# Mutating a nanobody against a DUF2524 protein

Our target is a DUF2524 domain-containing protein from Bacillaceae.

Target sequence: MATRQSVENCLQQCEEVLRIASDEYTQGAKQEHYNDESYIEAQGLLQTAANEIETLVASGNLQQREQLKLMRNQIQQMQHNMIVLNR

Starting nanobody, numbered sequentially along the chain: QVQLQESGGGLVQAGGSLRLSCAASGRTRILRMVGWFRQAPGKEREFVTAITLSDGTTNYADSVKGRFTISRDNAKNTAYLQMNSLKPEDTAVYYCAGSYSFLSVAIEAFQYWGQGTQVTVSS

Modelled complex:
């Protein structure tokens, strides 16, 4: 095993990442030209989470892979939303 | 915007002990891991240890296992490096580093860096 992280810890961490990003997305949508370093940081956090899901997906059982893939979709949707939002 | 500030470096005799601190400030909720790297004169910066903030999982370079201990106090946003049985080979600038990653201890996974604190171990 390359890491000590479990699939459960990954899913918990990714949920927190989504909450952080959702908060930034909501602020960006309300404030035209919101050019905050925290928005950019949230995008980086999402990308790191996506990368770590990919690391774990190959080693999970069927149920774990399905949970990871569902989380991946949520992260990818938030990444898309944050990219298309005019800042 | 996360800022990392190291403290606790200094000069110590071989066999001695030293405790480093890394205080994080700013948007610390984005940090998933805090670690320590070191750079000796004429060498590349190398991994020493890291701790995952969520569950306290630790990783150590082989050269420091059994001598160094990383810990954290999440309430104070501070990580600690206890260094025991110090050797002249441990002489280096020690850098605190922060990461969005909770899996990788590769140097490329760390986005935030302190300015470094000098540790000098004399014979």
């Amino acid at each position: 095993m390359a890491t000590r992280q479990s699939v459960e810890n990954c899913l918990q961490q990714c949920e927190e990442v989504l909450r952080i990003a959702s908060d930034e997305y909501t602020q960006g949508a309300k404030q035209e030209h919101y050019n905050d370093e925290s928005y950019i940081e949230a995008q980086g956090l999402l990308q790191t989470a996506a990368n770590e899901i990919e690391t774990l997906v190959a080693s999970g059982n069927l149920q774990q892979r399905e949970q990871l893939k569902l989380m991946r979709n949520q992260i990818q949707q938030m990444q898309h939303n944050m990219i298309v939002l005019n800042r | 915007q996360v800022q990392l500030q190291e403290s606790g470096g200094g000069l110590v005799q071989a066999g001695g002990s030293l405790r480093l601190s890394c205080a994080a400030s700013g948007r610390t909720r984005i940090l998933r891991m805090v670690g320590w790297f070191r750079q000796a004169p004429g060498k590349e910066r190398e991994f020493v240890t890291a701790i995952t903030l969520s569950d306290g999982t630790t990783n150590y370079a082989d050269s420091v296992k059994g001598r160094f201990t990383i810990s954290r106090d999440n309430a104070k946003n501070t990580a600690y490096l206890q260094m025991n049985s110090l050797k002249p080979e441990d002489t280096a600038v020690y850098y605190c580093a922060g990461s969005y990653s909770f899996l990788s201890v590769a140097i490329e996974a760390f986005q935030y860096w302190g300015q470094g604190t000098q540790v000098t171990v004399s014979s």

Every structure and every effect on binding that we discuss is a computed prediction, with no measurement behind it.

## Y100W

We begin in the nanobody's CDR3 with Y100W, and predicted affinity falls sharply. The parent's tyrosine lies against G44, L45 and T48 on a target helix, where glycine leaves room for a ring. With tryptophan, no reliable complex emerges. The larger ring may be hard to seat in this particular design, so we keep the parent.

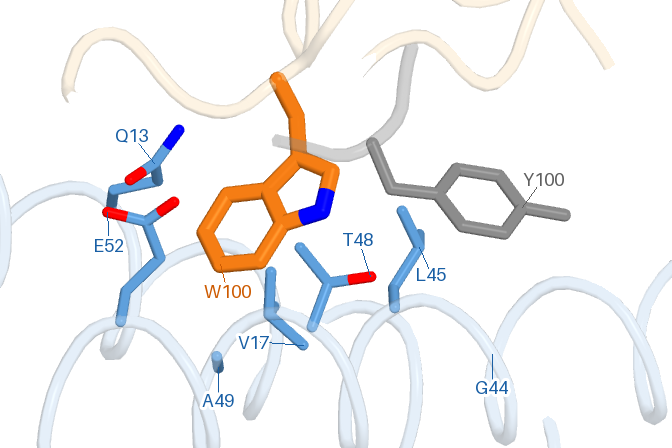
Y100W near target G44, L45 and T48, with the old side chain in gray, the new one in orange and target residues in blue. Only one of the repeated predictions is pictured each time, with dashes for its possible hydrogen bonds; the description keeps to bonds found in a majority of the models.

## D55L

Over in CDR2, D55L is predicted to be harmless. The aspartate only grazes target N9, while leucine rests against it. A greasy side chain probably gains little from touching a polar amide, and the parent stays.

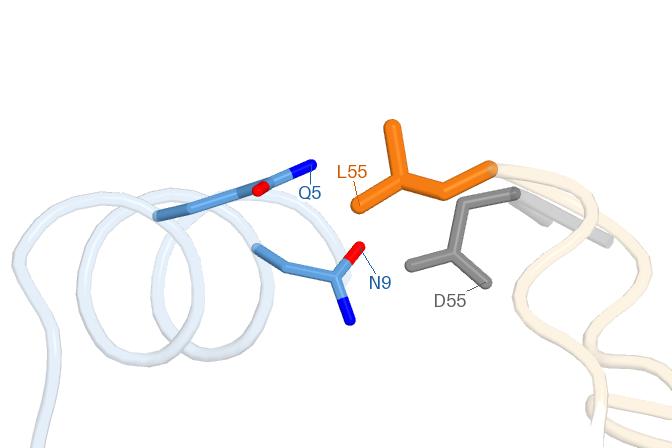
D55L with target Q5 and N9.

## R32Q, D55G and T57I

This mutant combines R32Q in CDR1 with D55G and T57I in CDR2, and it is expected to be a weaker binder. In the parent, R32 hydrogen-bonds to target Q13, D55 skims N9, and T57 has no consistent partner. The mutant cannot be placed with confidence. Shorter glutamine might miss Q13, but the CDR2 changes could also be responsible. We keep none of them.

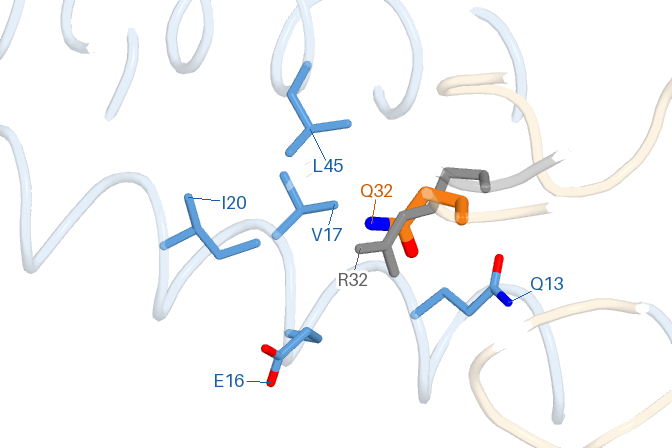
R32Q with target Q13, E16, V17, I20 and L45.

## R27G

What happens with R27G in CDR1? Predicted affinity hardly moves. The arginine forms salt bridges with target E24 and E41 and leans on S38. Glycine gives all of that up, and the nanobody's S54 also loses its hydrogen bond to target N9. Perhaps water competes well for these charges, leaving the bridges little net value. We continue with the same parent.

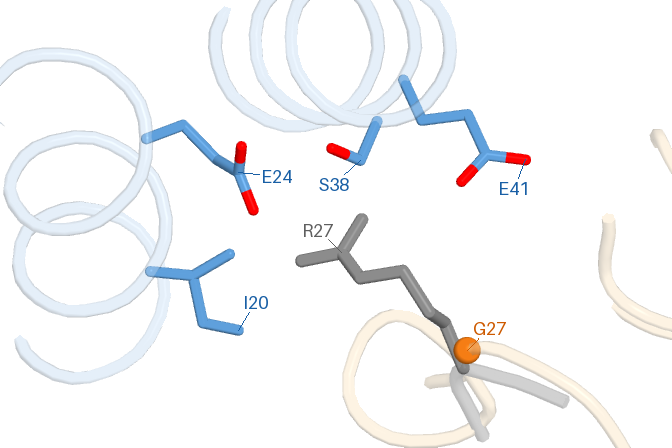
R27G with target I20, E24, S38 and E41.

## R29F and Y100I

Pairing R29F in CDR1 with Y100I in CDR3 is predicted to be harmful. R29 reaches over target I20 and makes salt bridges with E16 and D23, which phenylalanine cannot do. Isoleucine, meanwhile, offers no flat ring to target G44, L45 and T48. The mutant's position on the target is uncertain, and we cannot divide the blame. Both mutations are dropped.

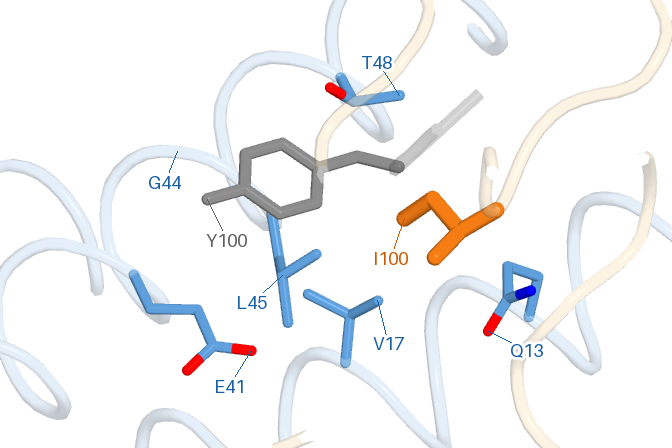
Y100I with target E41, G44, L45 and T48.

## L31I

With L31I in CDR1, predicted affinity rises. Neither leucine nor isoleucine touches the target consistently, so the contacts don't explain it. Isoleucine branches closer to the backbone and might steady the loop between its interface neighbours, I30 and R32. This mutant becomes the parent.

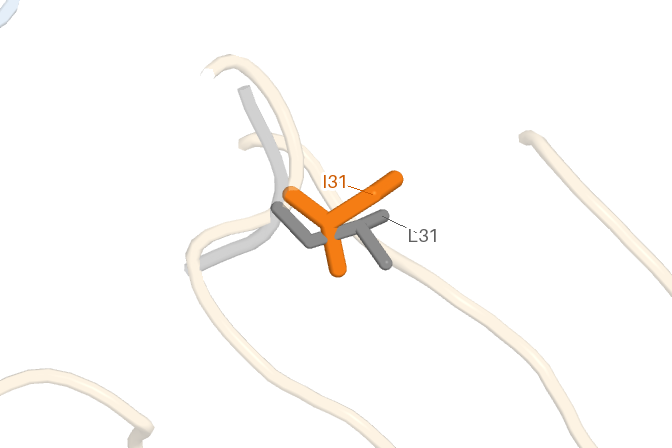
L31I, with no target residue close enough to be drawn.

## R29Q and S101P

Next come R29Q in CDR1 and S101P in CDR3, a combination predicted to be severely damaging. In the parent, R29 touches target I20 and pairs with D23, while S101 hydrogen-bonds to target E52. No convincing complex is found for the mutant. Glutamine removes a charge, and proline removes a hydroxyl while constraining the backbone. Either could matter, and we discard both.

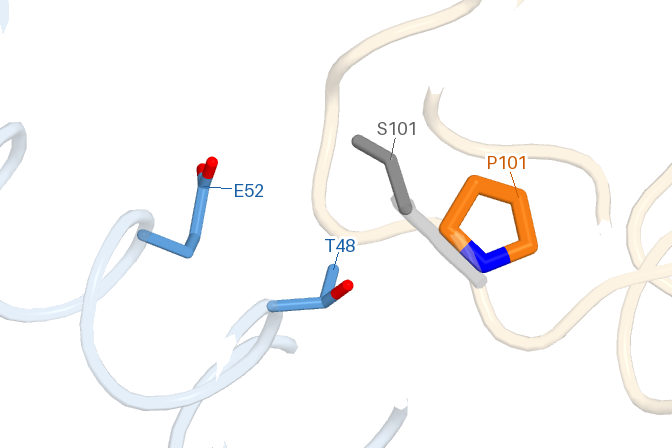
S101P with target T48 and E52.

## Y100W

Now we put Y100W into the parent carrying I31, and the mutant is expected to be a much weaker binder. Tyrosine still covers target G44, L45 and T48, and the tryptophan version again has no dependable placement. L31I alone apparently does not help accommodate the larger ring, so tyrosine stays.

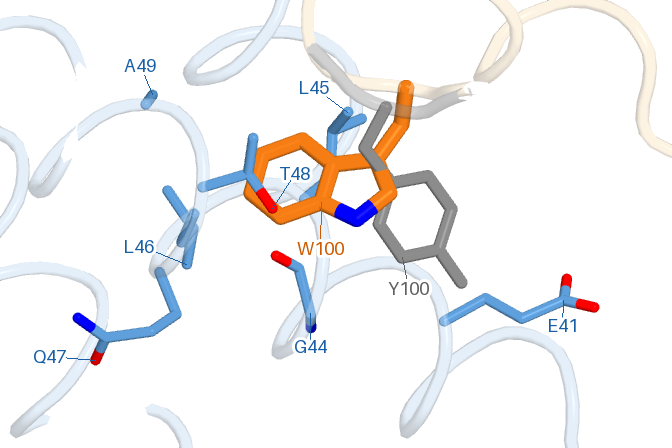
Y100W laid onto the earlier design's pose, near target G44, L45 and T48.

## R32H, F102R and L103R

Here R32H in CDR1 joins F102R and L103R in CDR3, and predicted affinity falls steeply. Consider what is replaced. R32 hydrogen-bonds to target Q13 and lies against L45. F102 nestles among target C10, Q13 and E52, and L103 rests on E52 and L56. The backbones of both CDR3 residues also hydrogen-bond to E52.

The mutant yields no trustworthy complex. Arginine might look attractive beside a glutamate, but burying charge near cysteine and leucine is probably costly. R32H may contribute too, and the parent is retained.

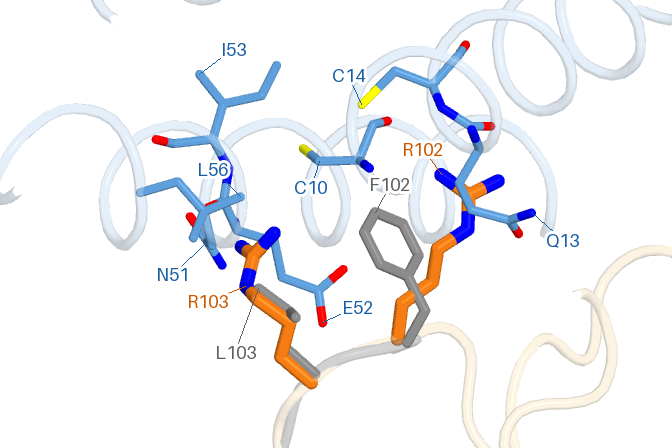
F102R and L103R laid onto the earlier design's pose, near target C10, Q13, E52 and L56.

## D55N and L103M

Together, D55N in CDR2 and L103M in CDR3 are predicted to be advantageous. Asparagine only brushes target N9, as aspartate did, but it removes a negative charge near an acidic target. Methionine preserves the backbone hydrogen bond to target E52 and the packing against E52 and L56, and it also reaches T55. Its flexible chain may follow the helix surface better. We cannot credit either mutation separately, and both enter the new parent.

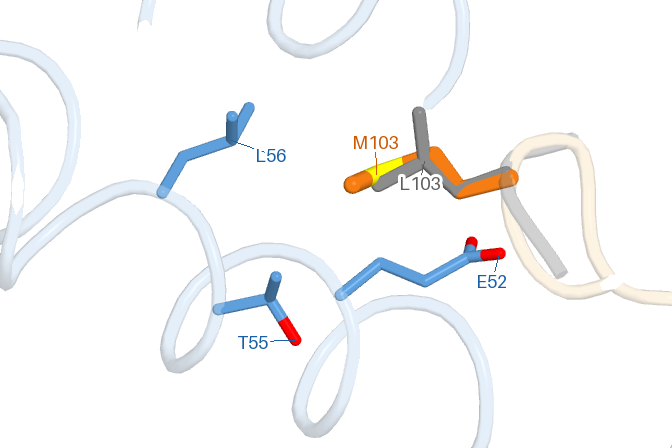
L103M with target E52, T55 and L56.

## Y100L

Back in CDR3, Y100L is predicted to be harmful. Notice that leucine touches the same target residues as tyrosine: G44, L45 and T48. The difference presumably lies in the quality of the fit, since a broad ring can cover the surface over a glycine more fully than a small branched chain. We stay with the parent.

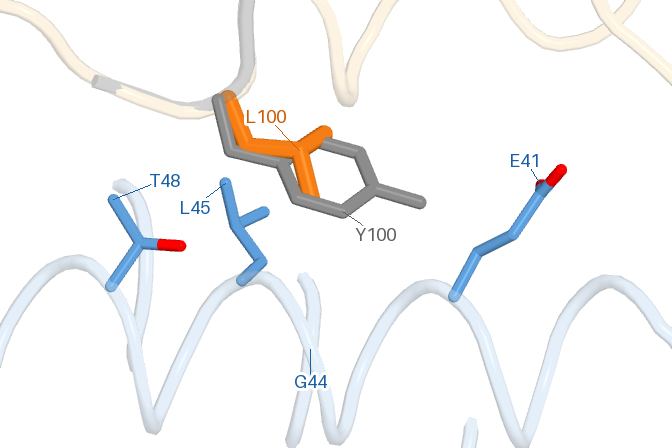
Y100L with target E41, G44, L45 and T48.

## R29M

In CDR1, R29M is predicted to be tolerated. In this parent the arginine simply lies against target I20, and methionine does the same, which suggests that a long, flexible chain is enough here. Elsewhere, the backbone of nanobody Q1 gains a hydrogen bond to target E41, and R27 gains one to the backbone of target S38, while R32 loses touch with target L45. With no net predicted benefit, we keep arginine.

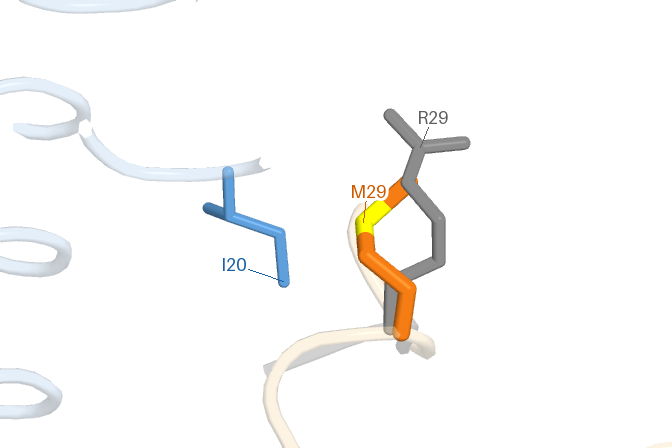
R29M with target I20.

## S101I and F102N

Two adjacent CDR3 mutations, S101I and F102N, give a mutant expected to be a far weaker binder. Isoleucine cannot reproduce serine's side-chain hydrogen bond to target E52. Small, polar asparagine is a poor substitute for the ring lying among target C10, Q13 and E52. No binding arrangement is predicted with confidence, and either loss could be the cause. The parent stands.

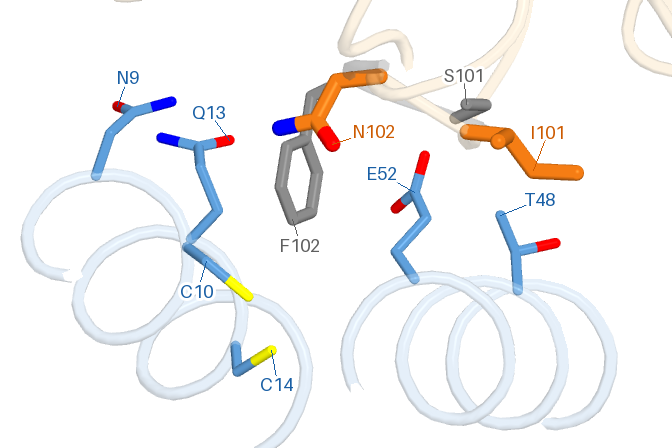
S101I and F102N laid onto the earlier design's pose, near target C10, Q13, T48 and E52.

## R29K, Y100I and F102I

Combining R29K in CDR1 with Y100I and F102I in CDR3 is predicted to be highly damaging. R29 rests on target I20, and lysine seems a mild replacement. The isoleucines remove the rings that meet target G44, L45 and T48 on one side and C10, Q13 and E52 on the other. The mutant's placement is unresolved. I suspect the missing rings, though this mutant cannot prove that, and nothing is carried forward.

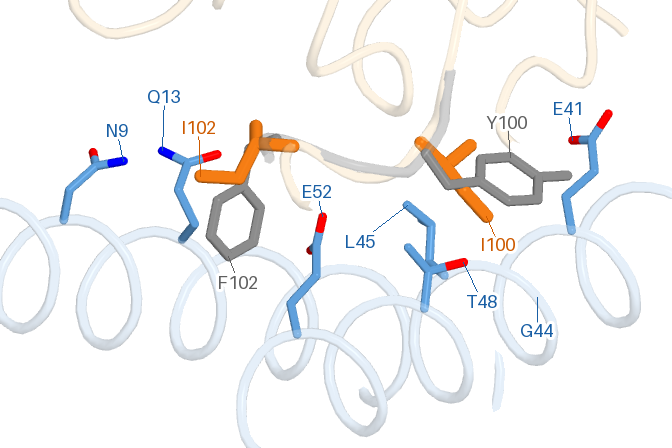
Y100I and F102I laid onto the earlier design's pose, near target Q13, G44, L45, T48 and E52.

## M103A

When we trim CDR3 with M103A, predicted affinity falls. Methionine spans target E52, T55 and L56, with its backbone hydrogen-bonded to E52. Alanine retains only a faint touch on E52, and the nanobody's S54 loses its hydrogen bond to target N9. A longer hydrophobic side chain seems to help hold the loop down, so methionine remains.

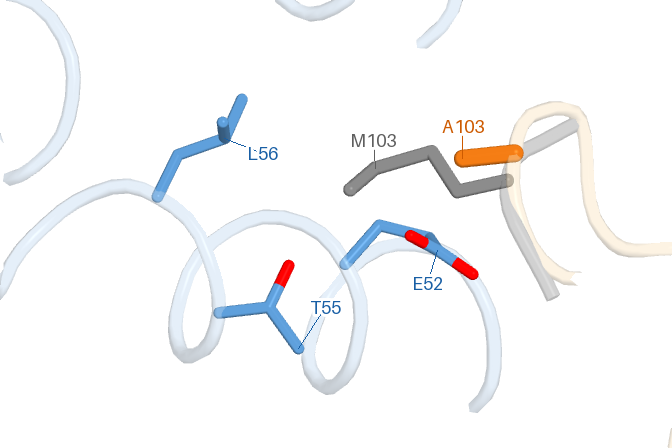
M103A with target E52, T55 and L56.

## S54L, Y100W and A109S

This mutant has S54L in CDR2 plus Y100W and A109S in CDR3, and it is expected to be a much stronger binder. Leucine trades serine's hydrogen bonds to target N9 and Q13 for packing along Q12 and Q13. Tryptophan covers target G44, L45 and T48 and extends to E41. Position 109 has no lasting target contact before or after. Meanwhile, the nanobody's F102 picks up target C14 and A49, although M103 lets go of T55.

Remember that Y100W alone was predicted to be very harmful in earlier parents. Its new companions, or the inherited N55 and M103, may let CDR3 settle so that the larger ring fits. We cannot single out a cause, and all these mutations pass into the new parent.

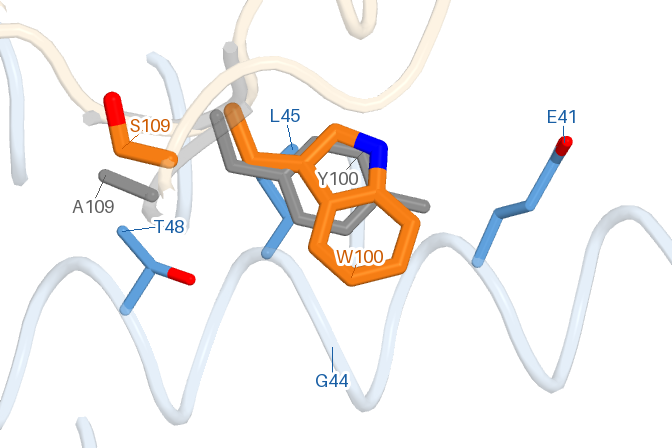
Y100W and A109S, with target E41, G44, L45 and T48.

## R27L, R29V and L54K

With R27L and R29V in CDR1 and L54K in CDR2, predicted affinity falls a long way. In the parent, R27 pairs with target E24 and touches S38, R29 pairs with D23 and touches I20, and L54 lies along Q12 and Q13. The mutant has no credible docked structure. Each arginine was replaceable alone in an earlier parent, so the cause may be losing both, the particular replacements, or the charge at 54. We keep the parent.

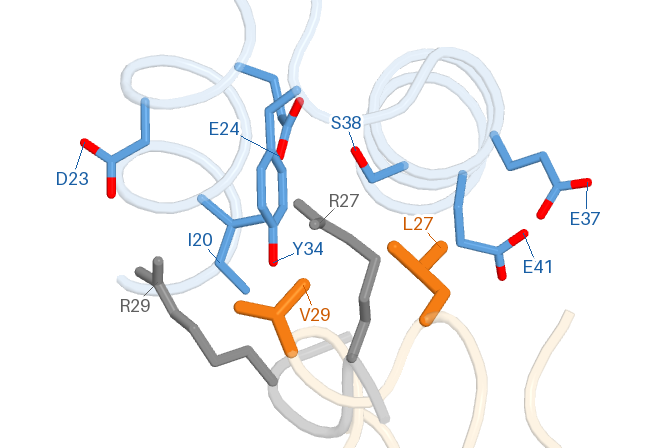
R27L and R29V with target I20, D23, E24 and S38.

## The resulting design and what the target asks for

The best design carries L31I, S54L, D55N, Y100W, L103M and A109S. Its interface is confidently modelled, and it is expected to be a much stronger binder than the starting nanobody.

Final sequence: QVQLQESGGGLVQAGGSLRLSCAASGRTRIIRMVGWFRQAPGKEREFVTAITLLNGTTNYADSVKGRFTISRDNAKNTAYLQMNSLKPEDTAVYYCAGSWSFMSVAIESFQYWGQGTQVTVSS

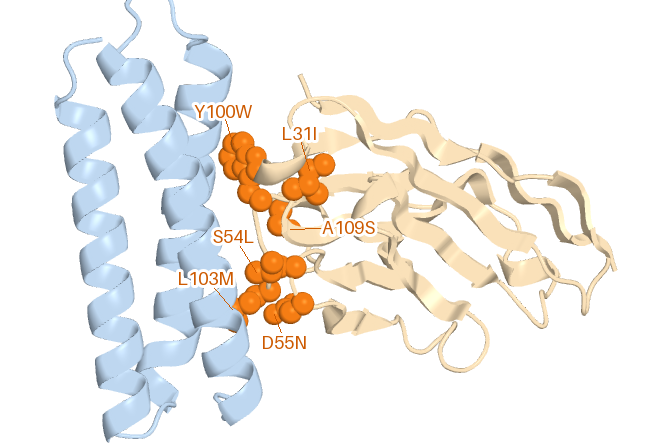
The whole final complex, with the target in pale blue, the nanobody in pale orange and side chains that differ from the start as orange spheres.

So what do the predictions favor? Above all, they favor a CDR3 that fits the target's helices closely. Nanobody position 100 calls for an aromatic ring over target G44, L45 and T48: tyrosine, or tryptophan with suitable accompanying mutations. Position 103 calls for a long hydrophobic chain against target L56. Between them, S101 and the backbone at 102 and 103 hydrogen-bond to target E52, while F102 sits among target C10, Q13, C14 and A49. Every mutant altering 101 or 102 has lower predicted affinity, though each carries other mutations too.

Around that core, the favored design has isoleucine at 31, I30 and R32 against target L45, and R32 and Y112 hydrogen-bonding to target Q13 and E41, respectively. In CDR2, L54 lies along target Q12 and Q13, and polar N55 and T57 hydrogen-bond to target N9. The arginines at 27 and 29 suit the acidic surface, but each appears individually negotiable.

The predictions argue against swapping the CDR3 rings for aliphatic or polar side chains, placing charges at 102 and 103, shrinking 103 to alanine, or enlarging 100 without regard to the rest of the interface.